# Fitting a helical minibinder to anthranilate synthase component 2

This site on anthranilate synthase component 2 from Bacteroidota posed a mixed chemical problem. Aromatic and aliphatic side chains lay beside aspartates, histidines and other polar groups, so a binder had to cover the greasy patches without burying polar atoms and leaving them unpaired.

Target sequence: MKIVIIDCFDSFTYNLHHYLEEIVDEVITLPYSHIDSNSIAEFDRIVFSPGPGHIYEYPKITELLDRFKTSKPILGVCLGHQIIGAYFGASLVNLETVVHGVSRPTIQTMPNDSLFHGLSNSFESARYHSWAIPYPLISDDLFATAVDNGLVMAIKHKVYNIRGVQFHPESILTPQGKTIISNWVKLC

Starting binder, 68 residues: NVEAFRREIERQSRRNFEYLLRLYGGRNADRLRAEFERFLAELRAADDRARLARVLADNQDQMNAILR

All structures and outcomes here came from a structure prediction model, and none was checked by experiment. The binder met the target with helices 1 and 3, and each variant was built on the best design so far.

## 1. Asn16→Val + Tyr19→Leu

Binding-wise, the Asn16→Val + Tyr19→Leu variant was predicted to be impaired. On binder helix 1, Asn16 had hydrogen-bonded to target Asn15 and rested against target Phe12, while the binder's Tyr19 lay against target Tyr14 and Thr29.

The variant could not be placed reliably, so its contacts were unknown. Losing an amide, an aromatic ring or both may have been responsible. The starting design was kept.

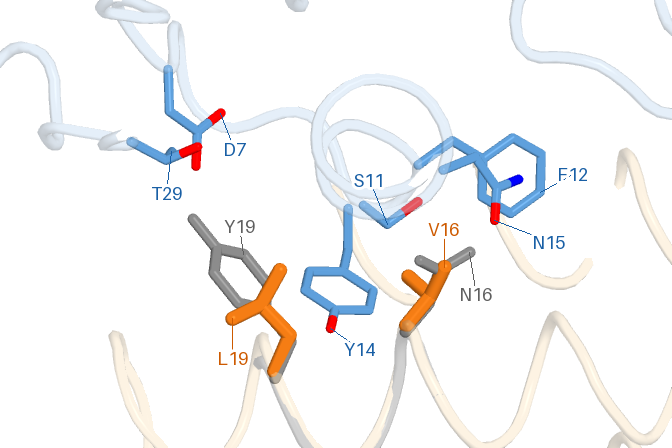
Asn16→Val + Tyr19→Leu overlaid on the earlier pose, with old side chains in gray, new ones in orange and target residues, including Phe12, Tyr14, Asn15 and Thr29, in blue. Throughout, dashed lines are the polar contacts of just the one model drawn; the text counts only contacts that most of the models share.

## 2. Gln12→Arg + Gln60→Asn

Once Gln12→Arg + Gln60→Asn was introduced, the modelled interaction with the target was undermined. Gln12 on binder helix 1 had only grazed target Asn15, Tyr19 and Ile172. Gln60 on helix 3 had hydrogen-bonded to target Asp10 and leaned on target Phe12.

No dependable binding geometry emerged, and the pair was dropped. Asparagine, one methylene shorter, might have failed to reach the aspartate, or arginine might have been hard to accommodate.

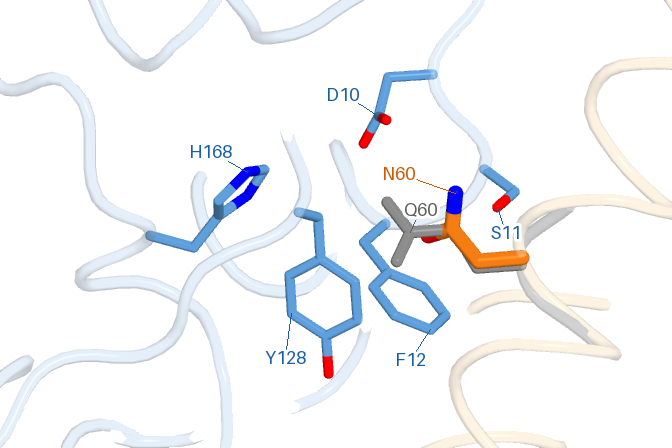
Gln60→Asn overlaid on the earlier pose, near target Asp10, Ser11 and Phe12.

## 3. Ile9→Phe + Gln12→Arg

With Ile9→Phe + Gln12→Arg, the predicted complex seemed more loosely bound. Binder Ile9 had made a hydrophobic contact with target Ile172, which binder Gln12 also brushed from one helical turn away.

Two larger side chains could have crowded that spot, but the pose was too uncertain to show it. Arg12 had now appeared in two weaker variants, though never alone. The starting design stayed.

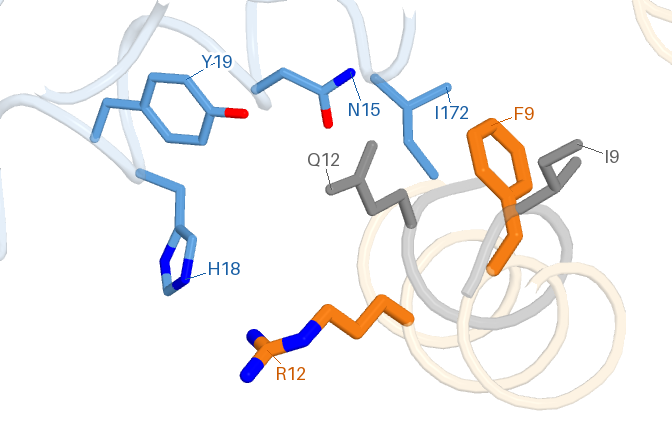
Ile9→Phe + Gln12→Arg overlaid on the earlier pose, near target Asn15, His18, Tyr19 and Ile172.

## 4. Ala57→Tyr + Gln60→His

In predicted binding, the Ala57→Tyr + Gln60→His variant was improved. Binder Ala57 had touched target His100 and Tyr128, with a backbone hydrogen bond to the histidine. Tyrosine instead spread across target Gly101, Tyr128 and Leu173.

Binder His60 kept glutamine's hydrogen bond to target Asp10 and its contact with Phe12, and added packing against that aspartate. A ring that can donate a hydrogen bond plausibly suited a carboxylate beside an aromatic group, although neither mutation was tested alone. Both were carried forward.

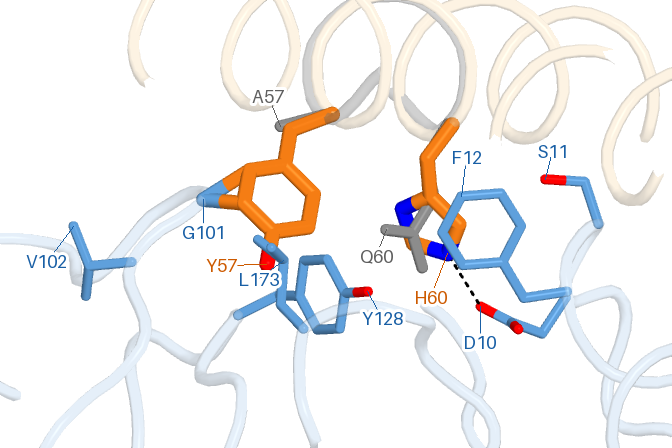
Ala57→Tyr + Gln60→His, with target Asp10, Phe12, Gly101, Tyr128 and Leu173.

## 5. Leu56→Val + Asn64→Ala

After Leu56→Val + Asn64→Ala, the computed interaction was weakened. On binder helix 3, Leu56 had covered target Phe12, and Asn64 had hydrogen-bonded to target Asp10 and Ser11, including the serine's backbone.

The variant settled into no trustworthy pose. Valine has less reach than leucine, and alanine's methyl cannot replace an amide's hydrogen bonds, so either shortening could have hurt. Neither was kept.

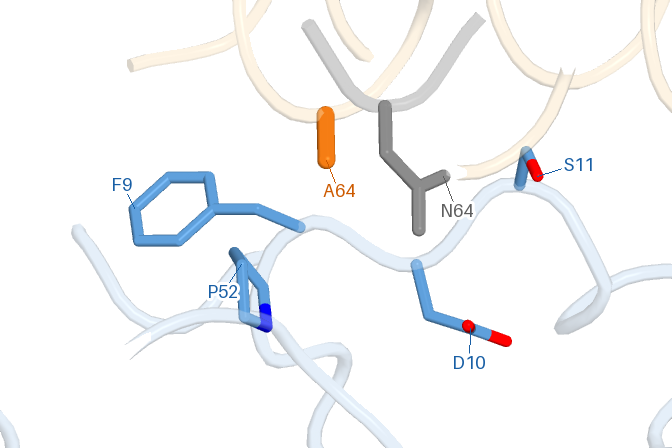
Asn64→Ala, with target Phe9, Asp10, Ser11 and Pro52.

## 6. Glu8→Ala + Tyr57→Ala

With Glu8→Ala + Tyr57→Ala, the modelled complex seemed more tightly bound. Binder Glu8 had rested on target Ile172, which alanine hardly reached. Restoring binder Ala57 kept contact with target Tyr128 but gave up Gly101 and Leu173. Meanwhile, binder Gln12 gained packing and a hydrogen bond with target Asn15.

Removing a charge beside a hydrophobic residue may have helped. The tyrosine was evidently dispensable in this setting, which hinted that His60 had mattered in the earlier gain. This became the best design so far.

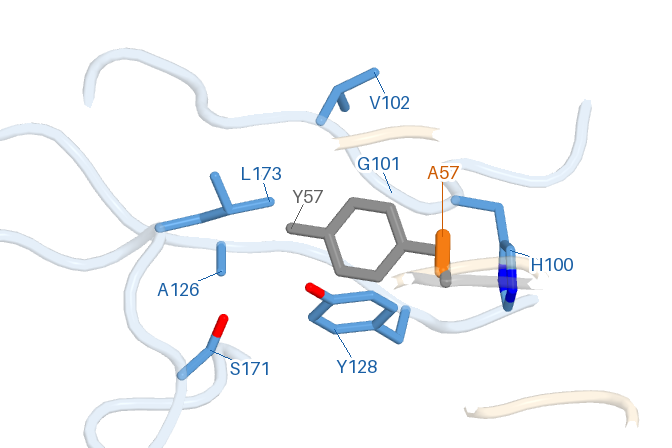
Tyr57→Ala, with target His100, Gly101, Tyr128 and Leu173.

## 7. Asp61→Thr + Gln62→Arg

Binding-wise, the Asp61→Thr + Gln62→Arg variant was predicted to be improved. On helix 3, threonine preserved aspartate's hydrogen bond to target His100 but no longer packed against it. Binder position 62 had no lasting target contact before or after, and binder Leu67 gained contact with target Asp10.

The pair made the binder less negative, which may have suited a site containing several carboxylates, but the contacts alone did not explain the gain. Both mutations were retained.

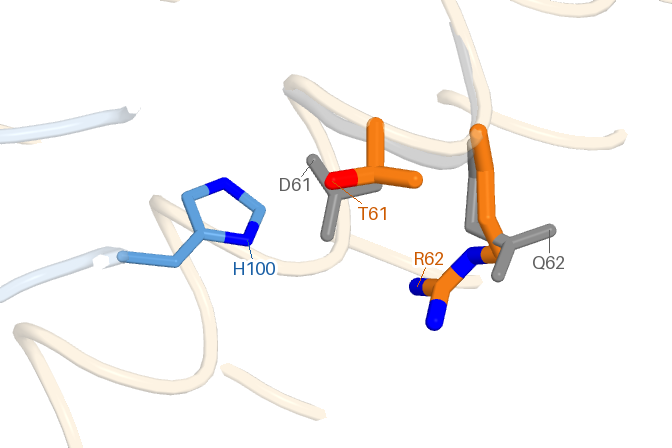
Asp61→Thr + Gln62→Arg, with target His100.

## 8. Thr61→Tyr + Asn64→Phe

Once Thr61→Tyr + Asn64→Phe was in place, the predicted interaction was severely undermined. Binder Tyr61 traded the hydrogen bond to target His100 for packing on His100 and Tyr128 and bonds to the target backbone at Tyr128 and His129. Binder Phe64 lay against target Gly51 and Pro52, abandoning asparagine's bonds to Asp10 and Ser11.

Binder His60 also switched its hydrogen bond from target Asp10 to Ser11. The aspartate thus lost both binder partners, a cost that probably outweighed the new aromatic packing. The variant was discarded.

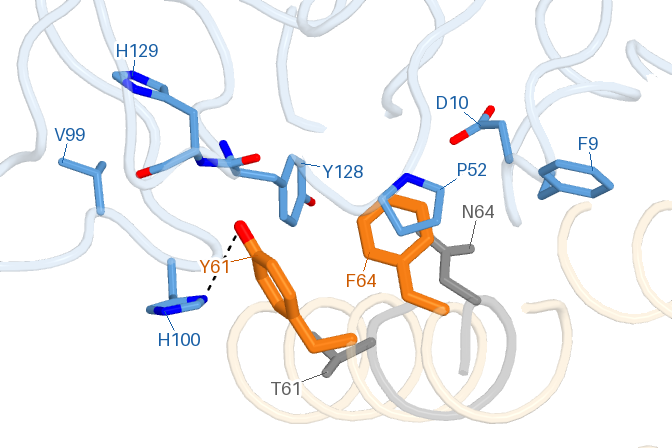
Thr61→Tyr + Asn64→Phe, with target Asp10, Pro52, His100, Tyr128 and His129.

## 9. Asn16→Ser + Leu23→Thr

With Asn16→Ser + Leu23→Thr, the computed complex seemed more tightly bound. Binder Asn16 had by then been bonding to the backbone of target Ser11, and serine bonded to target Asn15 instead. Binder Thr23 only skimmed target Pro31, where leucine had packed, and binder Tyr24 lost that contact too.

Elsewhere, binder Gln12 gained hydrogen bonds to target Tyr19 and the Glu170 backbone, and the binder's own Tyr19 gained one to target Asp7. Smaller side chains may have let helix 1 seat better. Both were carried forward.

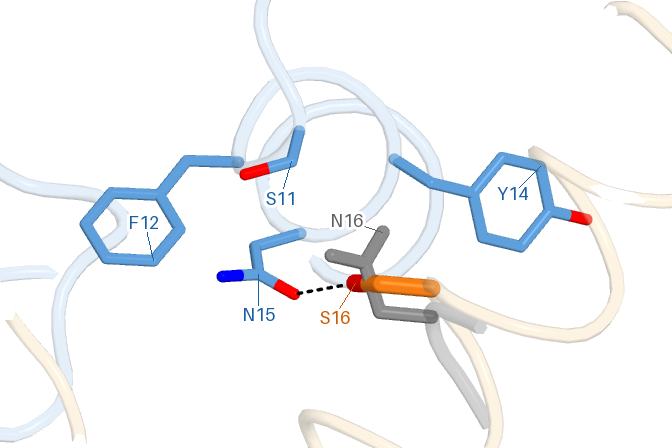
Asn16→Ser, with target Ser11, Phe12, Tyr14 and Asn15.

## 10. Gly26→Glu + Ala29→Gly

In modelled binding, the Gly26→Glu + Ala29→Gly variant was essentially unchanged. Binder position 26 sat in a loop and position 29 in helix 2, and neither engaged the target in either form, which probably explained the tolerance.

Binder Tyr19 and Thr23 picked up packing on target Asp7 and Pro31, respectively, without evident benefit. The mutations were not adopted.

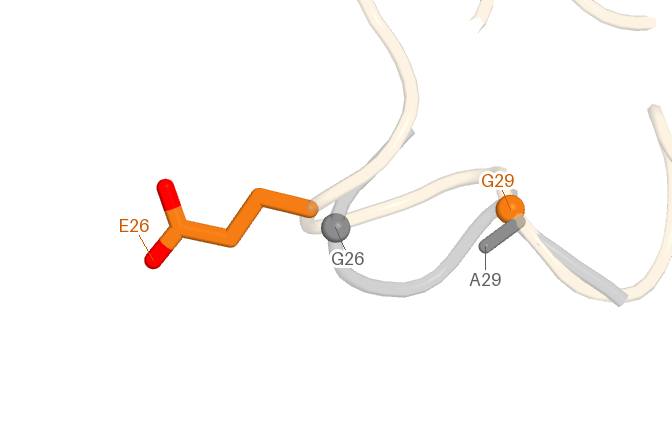
Gly26→Glu + Ala29→Gly, with no target residue near enough to be drawn.

## 11. Ser13→Gln + Arg54→Gln

After Ser13→Gln + Arg54→Gln, the predicted interaction stayed about as strong as in the best design so far. Neither original residue had held a steady target contact. Binder Gln13 reached target Phe12 and hydrogen-bonded to Asn15, while binder Gln54 just brushed target His100.

In exchange, binder Ser16 moved its bond from target Asn15 to the Ser11 backbone, and binder Gln12 lost its bond to target Tyr19. Contacts seemed merely to have been reshuffled, and the pair was left out.

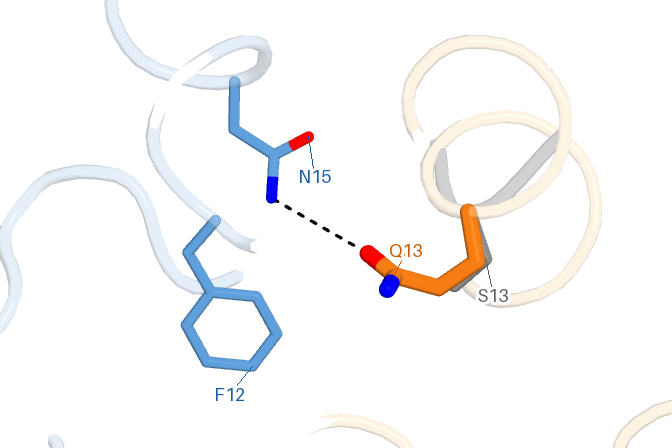
Ser13→Gln, with target Phe12 and Asn15.

## 12. Asn1→Gly + Ser16→Ala

With Asn1→Gly + Ser16→Ala, the modelled complex seemed about as tightly bound. The binder's first residue stayed out of the interface. Binder Ala16 lost serine's hydrogen bond to target Asn15 and made only glancing contact with target Ser11, Tyr14 and Asn15.

This suggested that small size mattered more at position 16 than the hydroxyl did. The best design so far stood, with its serine.

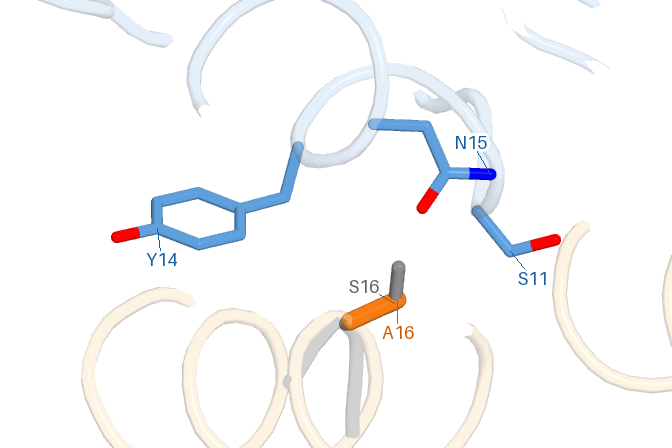
Ser16→Ala, with target Ser11, Tyr14 and Asn15.

## 13. Asn1→Gly + Ala41→Arg

Binding-wise, the Asn1→Gly + Ala41→Arg variant was predicted to be about unchanged. Neither the binder's terminus nor position 41 on helix 2 held a target contact before or after.

The bond from binder Gln12 to target Tyr19 again vanished at no clear cost, so it was probably a minor contributor. Neither mutation was kept.

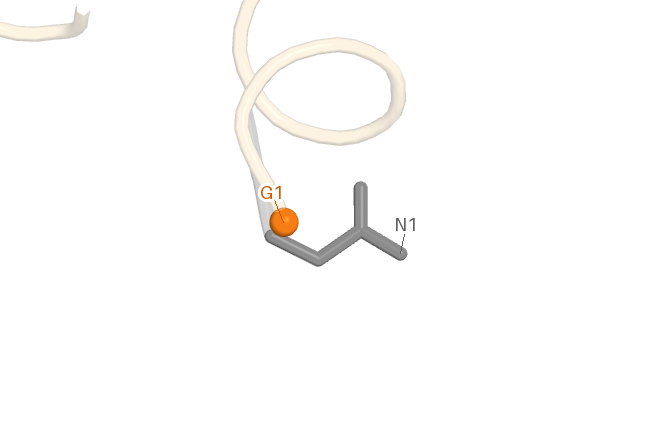
Asn1→Gly, with no target residue near enough to be drawn.

## 14. Gln12→Thr + Leu56→Ile

Once Gln12→Thr + Leu56→Ile was introduced, the computed interaction was undermined. Binder Gln12 had packed against target Asn15 and bonded to target Tyr19 and the Glu170 backbone, whereas threonine only grazed Asn15. Binder Ile56 still covered target Phe12.

Threonine's short reach was the likelier cause, though isoleucine's different branching could have contributed. The variant was set aside.

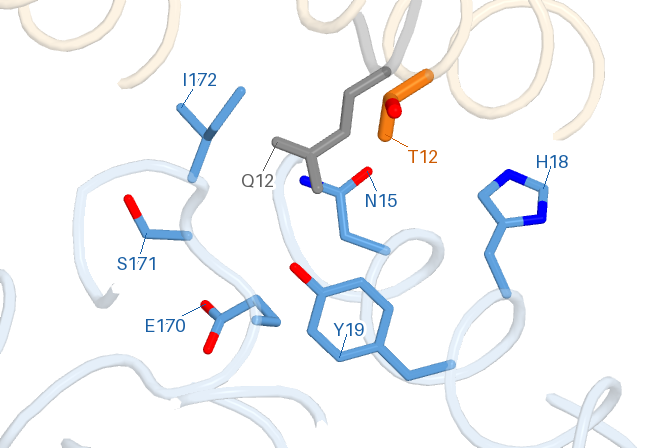
Gln12→Thr, with target Asn15, Tyr19 and Glu170.

## 15. Ser16→Asn + Arg22→Ala

With Ser16→Asn + Arg22→Ala, the predicted complex seemed far more loosely bound. Binder Asn16 kept a bond to target Asn15 and added one to its backbone, while binder Ala22 lost arginine's faint contact with target Tyr14. On helix 3, Asn64 stopped packing against target Asp10.

These modest changes did not account for so large a drop. It fitted a preference for a small residue at position 16, but losing the arginine's charge could also have mattered. Both mutations were rejected.

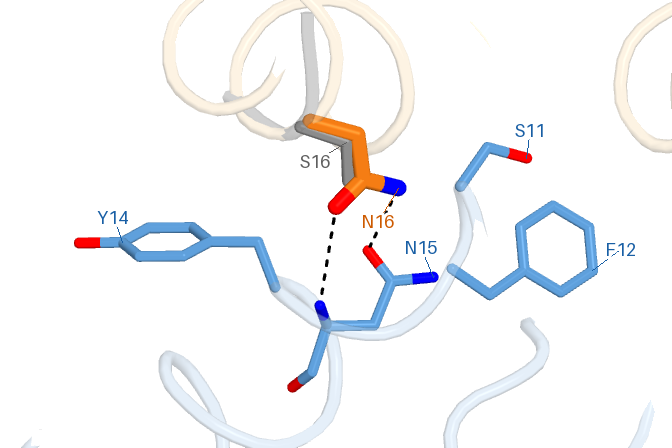
Ser16→Asn, with target Ser11, Phe12, Tyr14 and Asn15.

## 16. Tyr19→Phe + Thr61→Asn

In expected binding, the Tyr19→Phe + Thr61→Asn variant was greatly impaired. Binder Phe19 still lay against target Tyr14 and Thr29 but had no hydroxyl to offer target Asp7. Binder Asn61 scarcely touched target His100, to which threonine had hydrogen-bonded.

Each helix had lost a hydroxyl-mediated bond, a plausible cause whose shares could not be separated. Renewed packing of binder Tyr24 on target Pro31 did not compensate, and the pair was dropped.

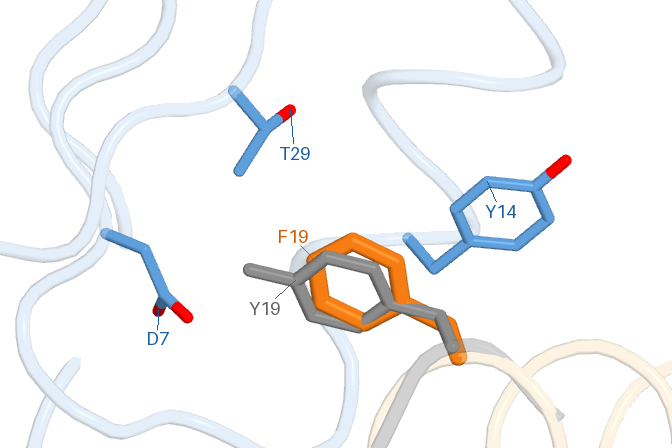
Tyr19→Phe, with target Asp7, Tyr14 and Thr29.

## 17. Ala8→Met + Ala57→Met

After Ala8→Met + Ala57→Met, the modelled interaction was sharply weakened. Binder Met8 packed against target Ile172, which alanine had only brushed. Binder Met57 kept target Tyr128, left His100 and reached Phe12, Gly101 and Leu173.

However, binder Gln12 lost its bond to the target's Glu170 backbone, and binder Asn64 lost its packing on target Asp10. The extra bulk may have disturbed these polar contacts, although tyrosine had been tolerated at position 57 in an earlier background. The alanines stayed.

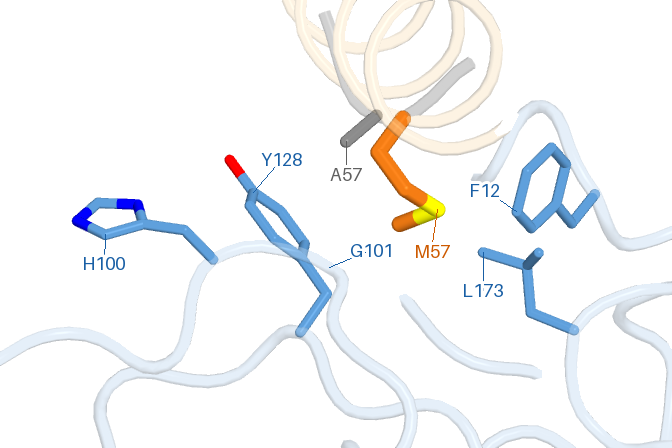
Ala57→Met, with target Phe12, His100, Gly101, Tyr128 and Leu173.

## What the predictions favored

The best design overall was variant 9, which carried Glu8→Ala + Asn16→Ser + Leu23→Thr + Gln60→His + Asp61→Thr + Gln62→Arg. It was predicted to bind far better than the start, with a confidently modelled interface.

Final sequence: NVEAFRRAIERQSRRSFEYLLRTYGGRNADRLRAEFERFLAELRAADDRARLARVLADNHTRMNAILR

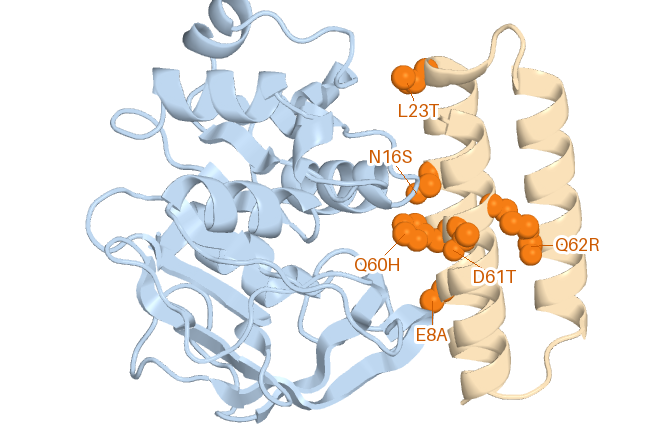
The final complex, with the target in pale blue, the binder in pale orange and side chains that differ from the start as orange spheres.

The predictions favored hydrogen-bond donors facing the target's aspartates: binder His60 and Asn64 at Asp10, and binder Tyr19 and Tyr24 at Asp7. They also favored a long, neutral amide at binder position 12, reaching the target's Glu170 backbone, and a compact hydrogen-bonding side chain at 61, facing target His100.

Hydrophobic contacts surrounded these bonds, with binder Phe5, Ile9 and Ala53 on the target's Ile172 and Leu173 patch, binder Leu56 on target Phe12, and binder Leu67 on target Phe9. Binder Arg68 added a salt bridge to target Glu57. Several of these positions were never varied, so their ideal side chains remained open.

Small residues were favored at binder positions 8, 16 and 57, while the changes tried at the N-terminus, the loop and helix 2 made little difference. Because mutations came in pairs, these preferences were inferences. The predictions argued against stripping polar partners from target Asp7 and Asp10, and against adding bulky side chains that gained packing at the expense of existing hydrogen bonds.